# Side-chain changes in a nanobody designed against a helix-turn-helix protein

The target is a helix-turn-helix type 11 domain-containing protein from Prevotellaceae, and the sequence used here may represent a single domain of it. The site combines a helical surface with neighbouring strand and loop residues.

Target sequence: MELRNEIHRLNSLHRLIKMCNTGSPDELAHKLHISKRHLYNVLDDLRALGAKIDYSRSDYTFYYTNSFELHLVLII

The binder is a 120-residue nanobody (VHH) with this starting sequence: DVQLVESGGGLVQPGGSLRLSCAASGDISSLNRMGWYRQAPGKQRELVATIASDGGTIYADSVKGRFTISRDNAKNTVYLQMNSLRPEDTAVYYCNAIKALSVDYTEDYWGQGTLVTVSS

This is the structural model for those sequences.
């Protein structure tokens, strides 16, 4: 259960960043139903996987600066 | 089954200008964002600029004020006007389009690339 929720959260975060549609850090944490501390930890997890992530204050979004792709599936 | 065709690359002197075009065709109904990436030899492919269907733009810091992305929704074409070109802008430029499959999933489409060389 908790692993499925984390995979869903990572995929959702990835989609929002990729589409440049995250909102502010507070708004993004609210969308994901997590704390801001947890959000920054997940962003750091994406960075550890090779993502380069910046934030746009004018567009209120996180975005990738590299061509990062995430393909997380649960194979049971 | 989205096809992206880039054009407009070439050799230009520092300080010069080029305009890149990328035409999208095929199953284009769900393309939410189009943009340009570039890859220099030995480097990771990096974002240059991206534009949403509503016209919202994001630029890499290295190109702000010099490059302008625009979109013609009727032609399903995006353009990159590159001004004040520098040798560090030398790269293969790739058109990218992002198709929204669901709230959780997207699919990327890439062109084959067009070479831009900035050299005196």
């Amino acid at each position: 259960m908790e692993l499925r929720n984390e995979i869903h959260r990572l995929n959702s975060l990835h989609r929002l960043i990729k589409m440049c549609n995250t909102g502010s850090p507070d708004e993004l944490a609210h969308k994901l139903h997590i704390s801001k501390r947890h959000l920054y930890n997940v962003l750091d997890d994406l960075r550890a996987l090779g993502a380069k992530i910046d934030y746009s204050r004018s567009d209120y979004t996180f975005y990738y600066t590299n061509s990062f792709e995430l393909h997380l599936v649960l194979i049971i | 089954d989205v096809q992206l065709v880039e054009s407009g690359g070439g050799l230009v002197q520092p300080g010069g200008s080029l305009r890149l075009s990328c035409a999208a065709s095929g199953d284009i109904s769900s393309l939410n964002r189009m943009g340009w990436y570039r890859q220099a030899p030995g480097k990771q492919r990096e974002l240059v600029a991206t534009i949403a269907s509503d016209g919202g733009t994001i630029y890499a810091d290295s190109v702000k004020g010099r490059f302008t992305i625009s979109r013609d929704n009727a032609k399903n074409t995006v353009y990159l006007q590159m001004n004040s070109l520098r040798p560090e802008d030398t790269a293969v430029y790739y058109c990218n389009a992002i198709k929204a499959l669901s709230v959780d999933y997207t699919e990327d489409y890439w062109g084959q690339g067009t070479l831009v060389t900035v050299s005196s």

All structures and binding changes described here are predictions, not measurements. Numbering runs sequentially along each chain and follows no antibody scheme.

In the starting model, binder residues N32 and R33 in CDR1 and I98 and T106 in CDR3 gather around target M19. Other CDR3 residues reach target H8, S12, R15 and K18, while I58 in CDR2 rests against target C20 and Y63. The binder framework meets target Y63, T65 and S67, partly through hydrogen bonds between the two backbones.

## 1. R to G at position 33 and I to M at position 58

Changing R to G at position 33 and I to M at position 58 of the starting design causes a large predicted loss. Binder R33 had lain against target M19 and C20 and hydrogen-bonded to the M19 backbone, with I58 covering target C20 and Y63. Glycine removes one side chain and methionine makes the other more flexible. The candidate cannot be placed reliably on the target, and the two effects cannot be separated.

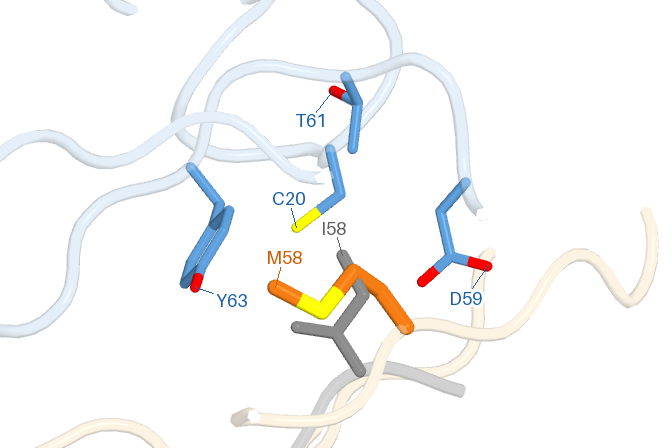
I to M at position 58 is shown with the old side chain in gray, the new one in orange, and target C20, D59, T61 and Y63 in blue. In every panel, a dashed line is a polar contact in that particular model; the discussion ignores those that don't recur across predictions.

## 2. I to D at position 58

With I to D at position 58, computed binding goes down sharply. The isoleucine contacts with target C20 and Y63 give way to an uncertain binding arrangement. A carboxylate is probably costly to bury against these largely nonpolar side chains, and nearby target D59 may repel it.

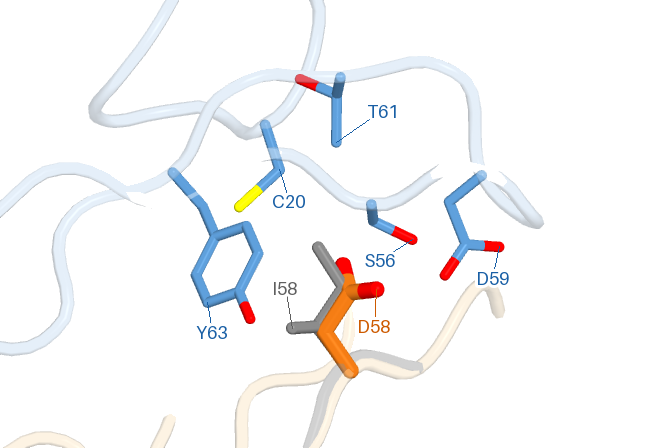
I to D at position 58 is overlaid on the earlier design's pose, beside target C20, S56, D59, T61 and Y63.

## 3. I to E at position 98

The candidate with I to E at position 98 underperforms badly in silico. Binder I98 sits against target K18 and M19, whereas the glutamate version yields no dependable complex. Although an acid might pair with the lysine, this position appears to need nonpolar contact with the methionine and the lysine's hydrocarbon stem.

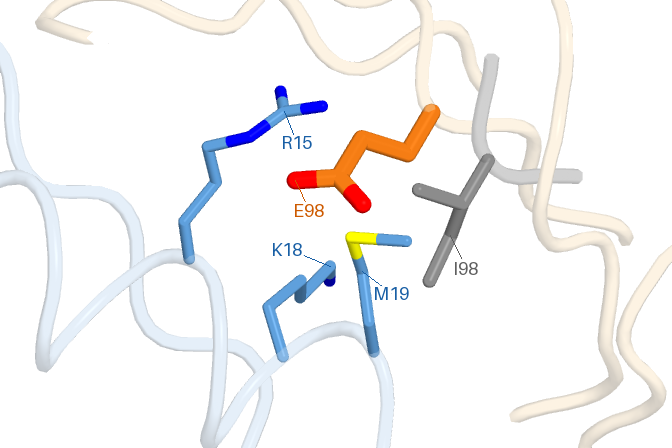
I to E at position 98 is shown with target R15, K18 and M19.

## 4. Y to F at position 59

Changing Y to F at position 59 leaves computed binding essentially unchanged. This CDR2 tyrosine only grazes target Y63, and phenylalanine makes no persistent contact, so the hydroxyl seems to contribute little. The starting design remains the running best.

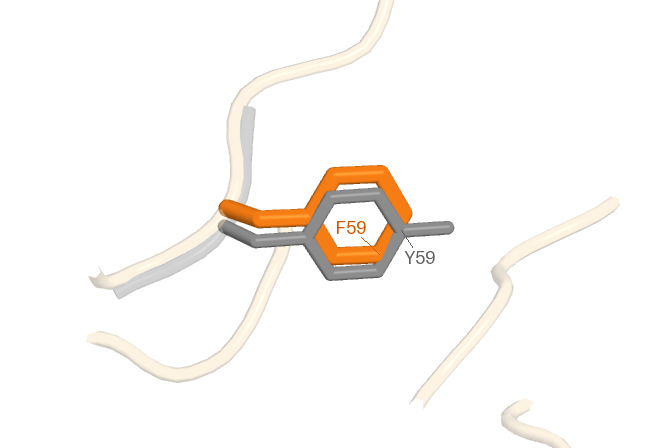
Y to F at position 59 is shown, with no target residue near enough to draw.

## 5. R to N at position 33 and I to F at position 98

Together, R to N at position 33 and I to F at position 98 are expected to reduce affinity greatly. Both original residues touch target M19, and the candidate has no convincing docked structure. Asparagine may be too short and polar to replace arginine, or phenylalanine too bulky beside target K18 and M19. Either or both could be responsible.

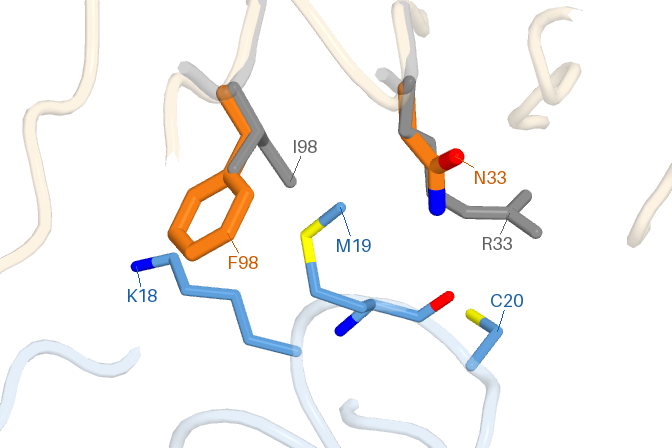
R to N at position 33 and I to F at position 98 are overlaid on the earlier pose, with target K18, M19 and C20.

## 6. D to N at positions 104 and 108

A large predicted loss follows D to N at both position 104 and position 108. In the running best, binder D104 hydrogen-bonds to target H8 and S12, and D108 forms a salt bridge with target K18. The amides preserve size but remove charge, and no reliable complex emerges. This suggests that at least one acid matters opposite the basic helical surface.

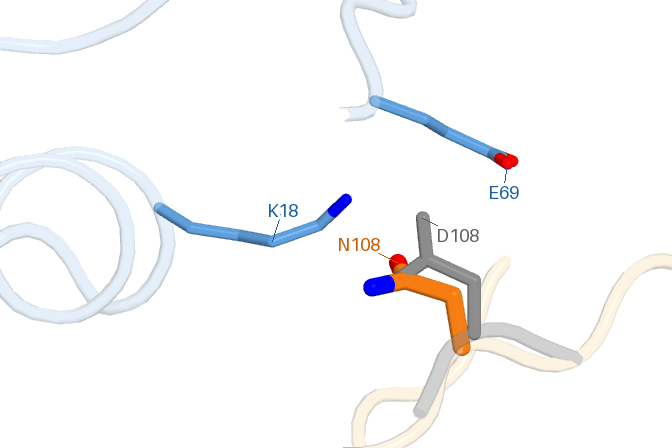
D to N at position 108 is overlaid on the earlier pose, with target K18 and E69.

## 7. D to W at position 108

The modelled interface deteriorates severely with D to W at position 108. Binder D108 lies near the like-charged target E69, but also pairs with target K18. The candidate's placement is uncertain, and any relief of repulsion is probably outweighed by the missing salt bridge, the bulk of the indole, or both.

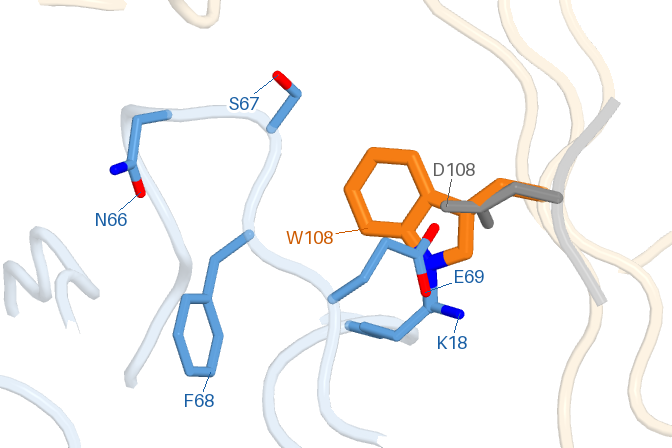
D to W at position 108 is shown among target K18, N66, S67, F68 and E69.

## 8. R to H at position 33 and D to M at position 108

Computed binding goes down with R to H at position 33 and D to M at position 108. The nanobody adopts a different pose: its residue 33 leaves target M19 and C20 to touch N66 and hydrogen-bond to S67. Binder residue 108 trades the salt bridge to target K18 for packing against C20, D59 and Y63. These new contacts apparently fail to make up for the original arrangement.

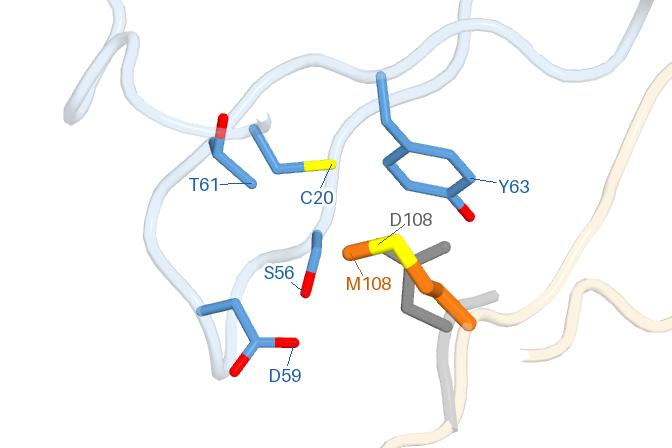
D to M at position 108 is shown with the old binder overlaid on the new pose, near target C20, S56, D59, T61 and Y63.

## 9. T to V at position 106

Changing T to V at position 106 produces a predicted gain. Threonine touched target M19, whereas valine lies against target R15 and K18. Replacing a hydroxyl with a methyl keeps the branched shape and plausibly suits the hydrocarbon stems of these basic residues. Elsewhere, binder D104 gains contact with target N11, and binder W110 hydrogen-bonds to target E69. This candidate becomes the running best.

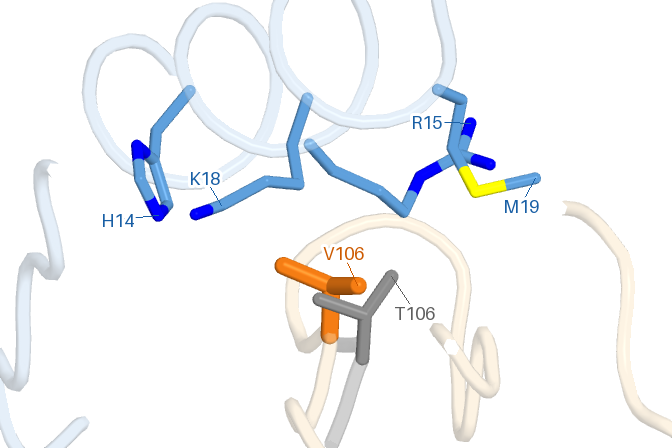
T to V at position 106 is shown with target H14, R15, K18 and M19.

## 10. R to M at position 33

The candidate with R to M at position 33 underperforms the running best in silico. Methionine preserves the packing against target M19 and C20 but cannot donate arginine's hydrogen bond to the M19 backbone. That missing bond may explain the loss, despite added contacts from binder I58 to target D59 and from binder D104 to target S12.

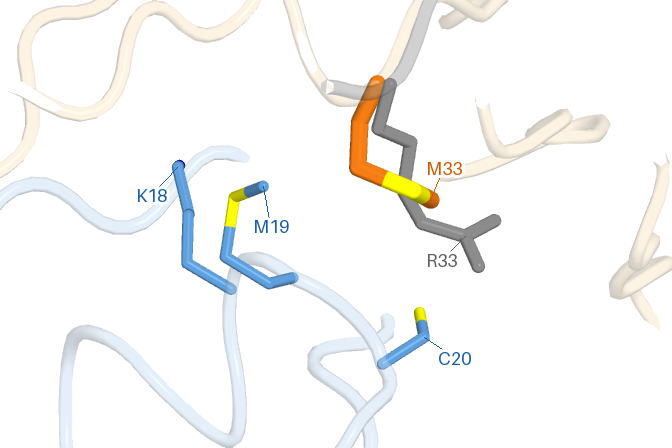
R to M at position 33 is shown with target K18, M19 and C20.

## 11. V to G at position 106 and D to N at position 108

Combining V to G at position 106 with D to N at position 108 sends computed binding down steeply. The changes remove both the side chain resting on target R15 and K18 and the charge paired with K18, and leave no trustworthy model of the complex. Glycine may also loosen CDR3, although neither change is tested alone.

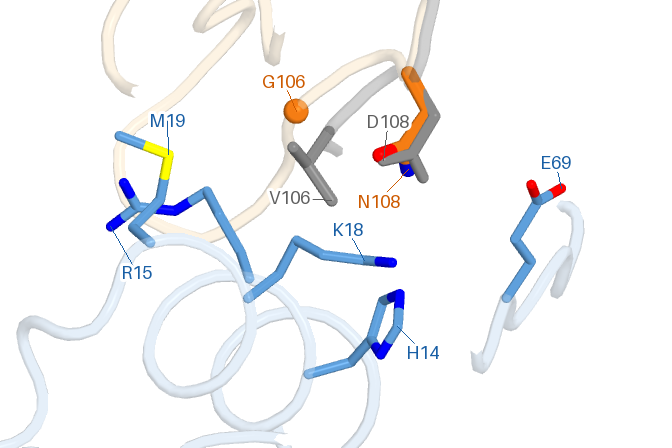
V to G at position 106 and D to N at position 108 are overlaid on the earlier pose, with target H14, R15, K18, M19 and E69.

## 12. R to M at position 33 and G to R at position 56

With R to M at position 33 and G to R at position 56, the modelled interface improves. Binder M33 again keeps its packing without the hydrogen bond, and I58 again reaches target D59. In CDR2, where glycine made no lasting contact, R56 now hydrogen-bonds to the backbone of target M19 and C20.

Since M33 alone is unfavorable in candidate 10, the gain points to R56, which appears to take over the backbone bonding from another position. Both changes join V106 in the running best.

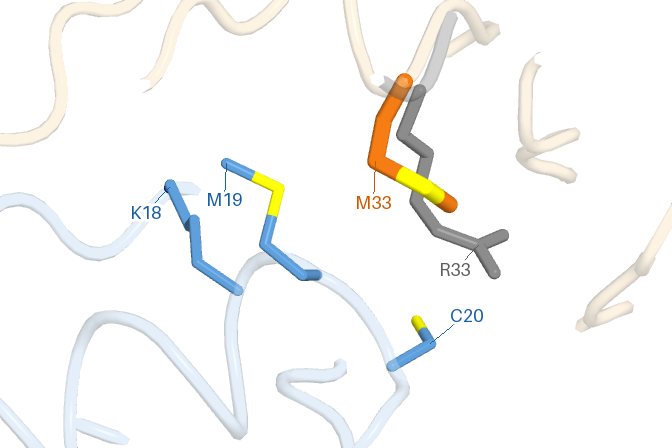
R to M at position 33 is shown beside target K18, M19 and C20.

## 13. I to V at position 98 and A to D at position 100

Changing I to V at position 98 and A to D at position 100 is expected to enhance affinity. The smaller valine retains contact with target K18 and M19. Alanine only brushed target R15 and M19, but aspartate forms a salt bridge with the first and rests against the second. Binder Y37 also gains contact with target N66. The new charge pair is a plausible contributor, though its effect is not isolated, and both changes are carried forward.

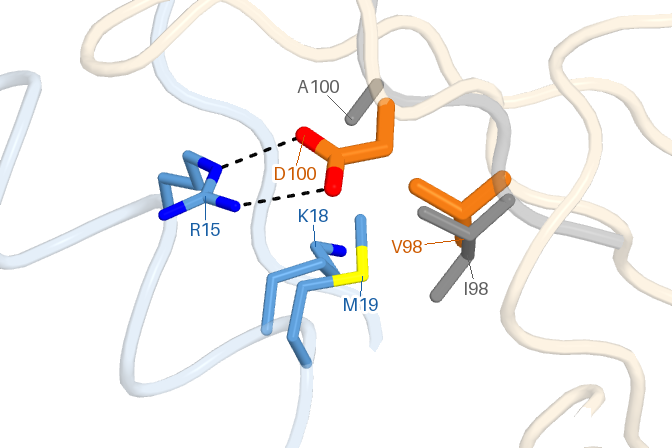
I to V at position 98 and A to D at position 100 are shown with target R15, K18 and M19.

## 14. D to S at position 100 and V to N at position 106

D to S at position 100 with V to N at position 106 brings a large predicted loss. Serine gives up the salt bridge to target R15. Binder V106, which now sits against target R15 and M19, becomes a polar residue that merely skims the helix. The effects extend to the framework, where Y37 loses target N66 and R45 loses its backbone hydrogen bond to target S67. A looser CDR3 may unsettle the wider interface.

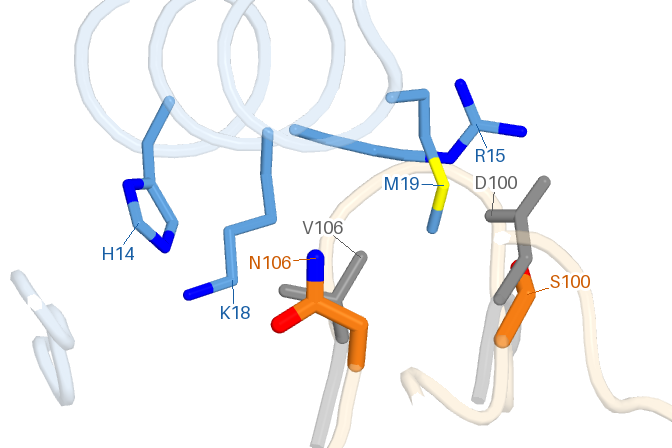
D to S at position 100 and V to N at position 106 are shown with target H14, R15, K18 and M19.

## 15. R to N at position 56 and D to E at position 100

The modelled interface deteriorates with R to N at position 56 and D to E at position 100. Binder R56 had bonded to the backbone of target M19 and C20 and touched N21, while asparagine hardly reaches target C20 and D59. Glutamate keeps the salt bridge to target R15, whose hydrogen bond to the binder backbone shifts from S102 to V103. The lost arginine contacts offer one explanation, but the longer acid may also carry a cost.

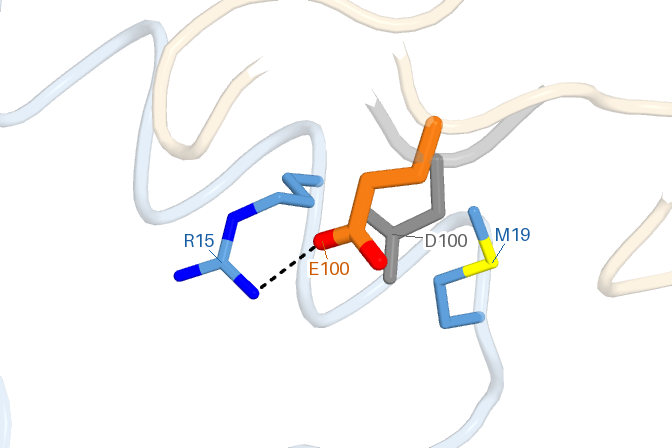
D to E at position 100 is shown with target R15 and M19.

## 16. I to P at position 58

I to P at position 58 is expected to reduce affinity substantially. Proline still touches target C20 and Y63 but no longer D59. Binder R56 picks up contact with target D59 while losing its bond to the M19 backbone, and a hydrogen bond between binder Q44 and target K52 disappears. Proline's constrained backbone and missing amide hydrogen may distort CDR2, so nonpolar character alone seems insufficient here.

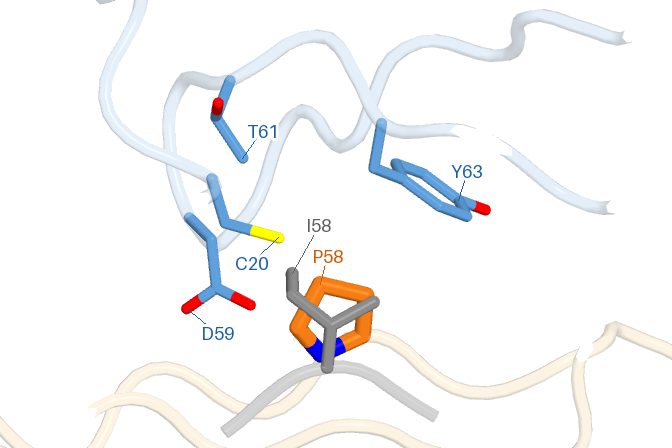
I to P at position 58 is shown with target C20, D59, T61 and Y63.

## 17. S to Q at position 102 and V to W at position 106

The candidate with S to Q at position 102 and V to W at position 106 underperforms by a wide margin in silico. Binder residue 102 loses its backbone hydrogen bond to target R15. Tryptophan adds target H14 and K18 to valine's contacts, yet binder Y37 parts from target N66, and binder R45 loses its packing and backbone bond with target S67. The large ring may prop the framework away, although the glutamine could also contribute.

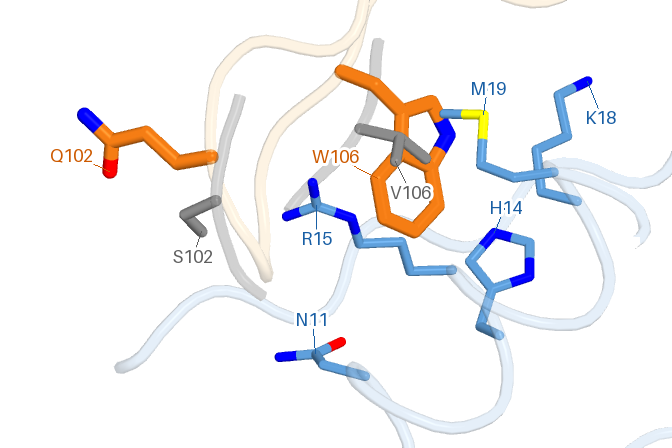
S to Q at position 102 and V to W at position 106 are shown with target N11, H14, R15, K18 and M19.

## The best design and what the predictions favor

Candidate 13 is the best overall, with a confidently modelled interface and a large predicted gain over the start. It carries R to M at position 33, G to R at position 56, I to V at position 98, A to D at position 100 and T to V at position 106.

Final sequence: DVQLVESGGGLVQPGGSLRLSCAASGDISSLNMMGWYRQAPGKQRELVATIASDGRTIYADSVKGRFTISRDNAKNTVYLQMNSLRPEDTAVYYCNAVKDLSVDYVEDYWGQGTLVTVSS

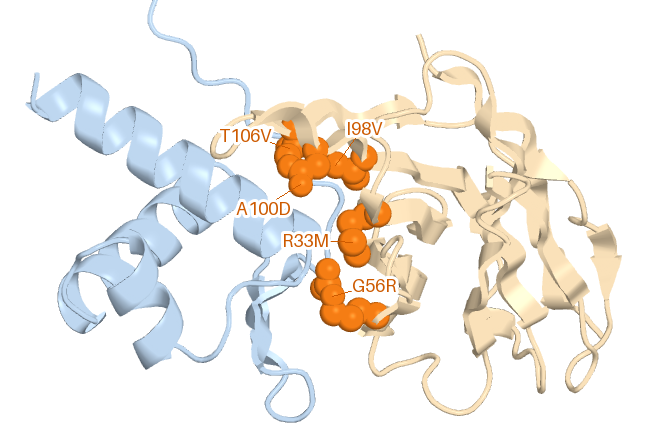
The whole final complex is shown with the target in pale blue, the binder in pale orange and side chains that differ from the start as orange spheres.

The predictions favor nonpolar packing around target M19, C20 and Y63 and along the stems of target R15 and K18. On the binder, this means isoleucine at 58, compact branched side chains at 98 and 106, and a long side chain at 33. They also favor an arginine that reaches the target backbone around M19, and methionine at 33 is accommodated when position 56 supplies one.

Around this patch, the preferred CDR3 is acidic, with D100 facing target R15, D104 facing target H8 and D108 facing target K18. Binder framework residues Y37, Q44, R45, L47 and W110 complete the interface, including backbone hydrogen bonds to target T65 and S67.

The predictions disfavor acids at binder positions 58 and 98, proline at 58 and tryptophan at 108. Less directly, because the evidence comes from paired changes, they argue against neutralizing the CDR3 acids, shortening R56, enlarging residue 98, or placing glycine, asparagine or tryptophan at 106.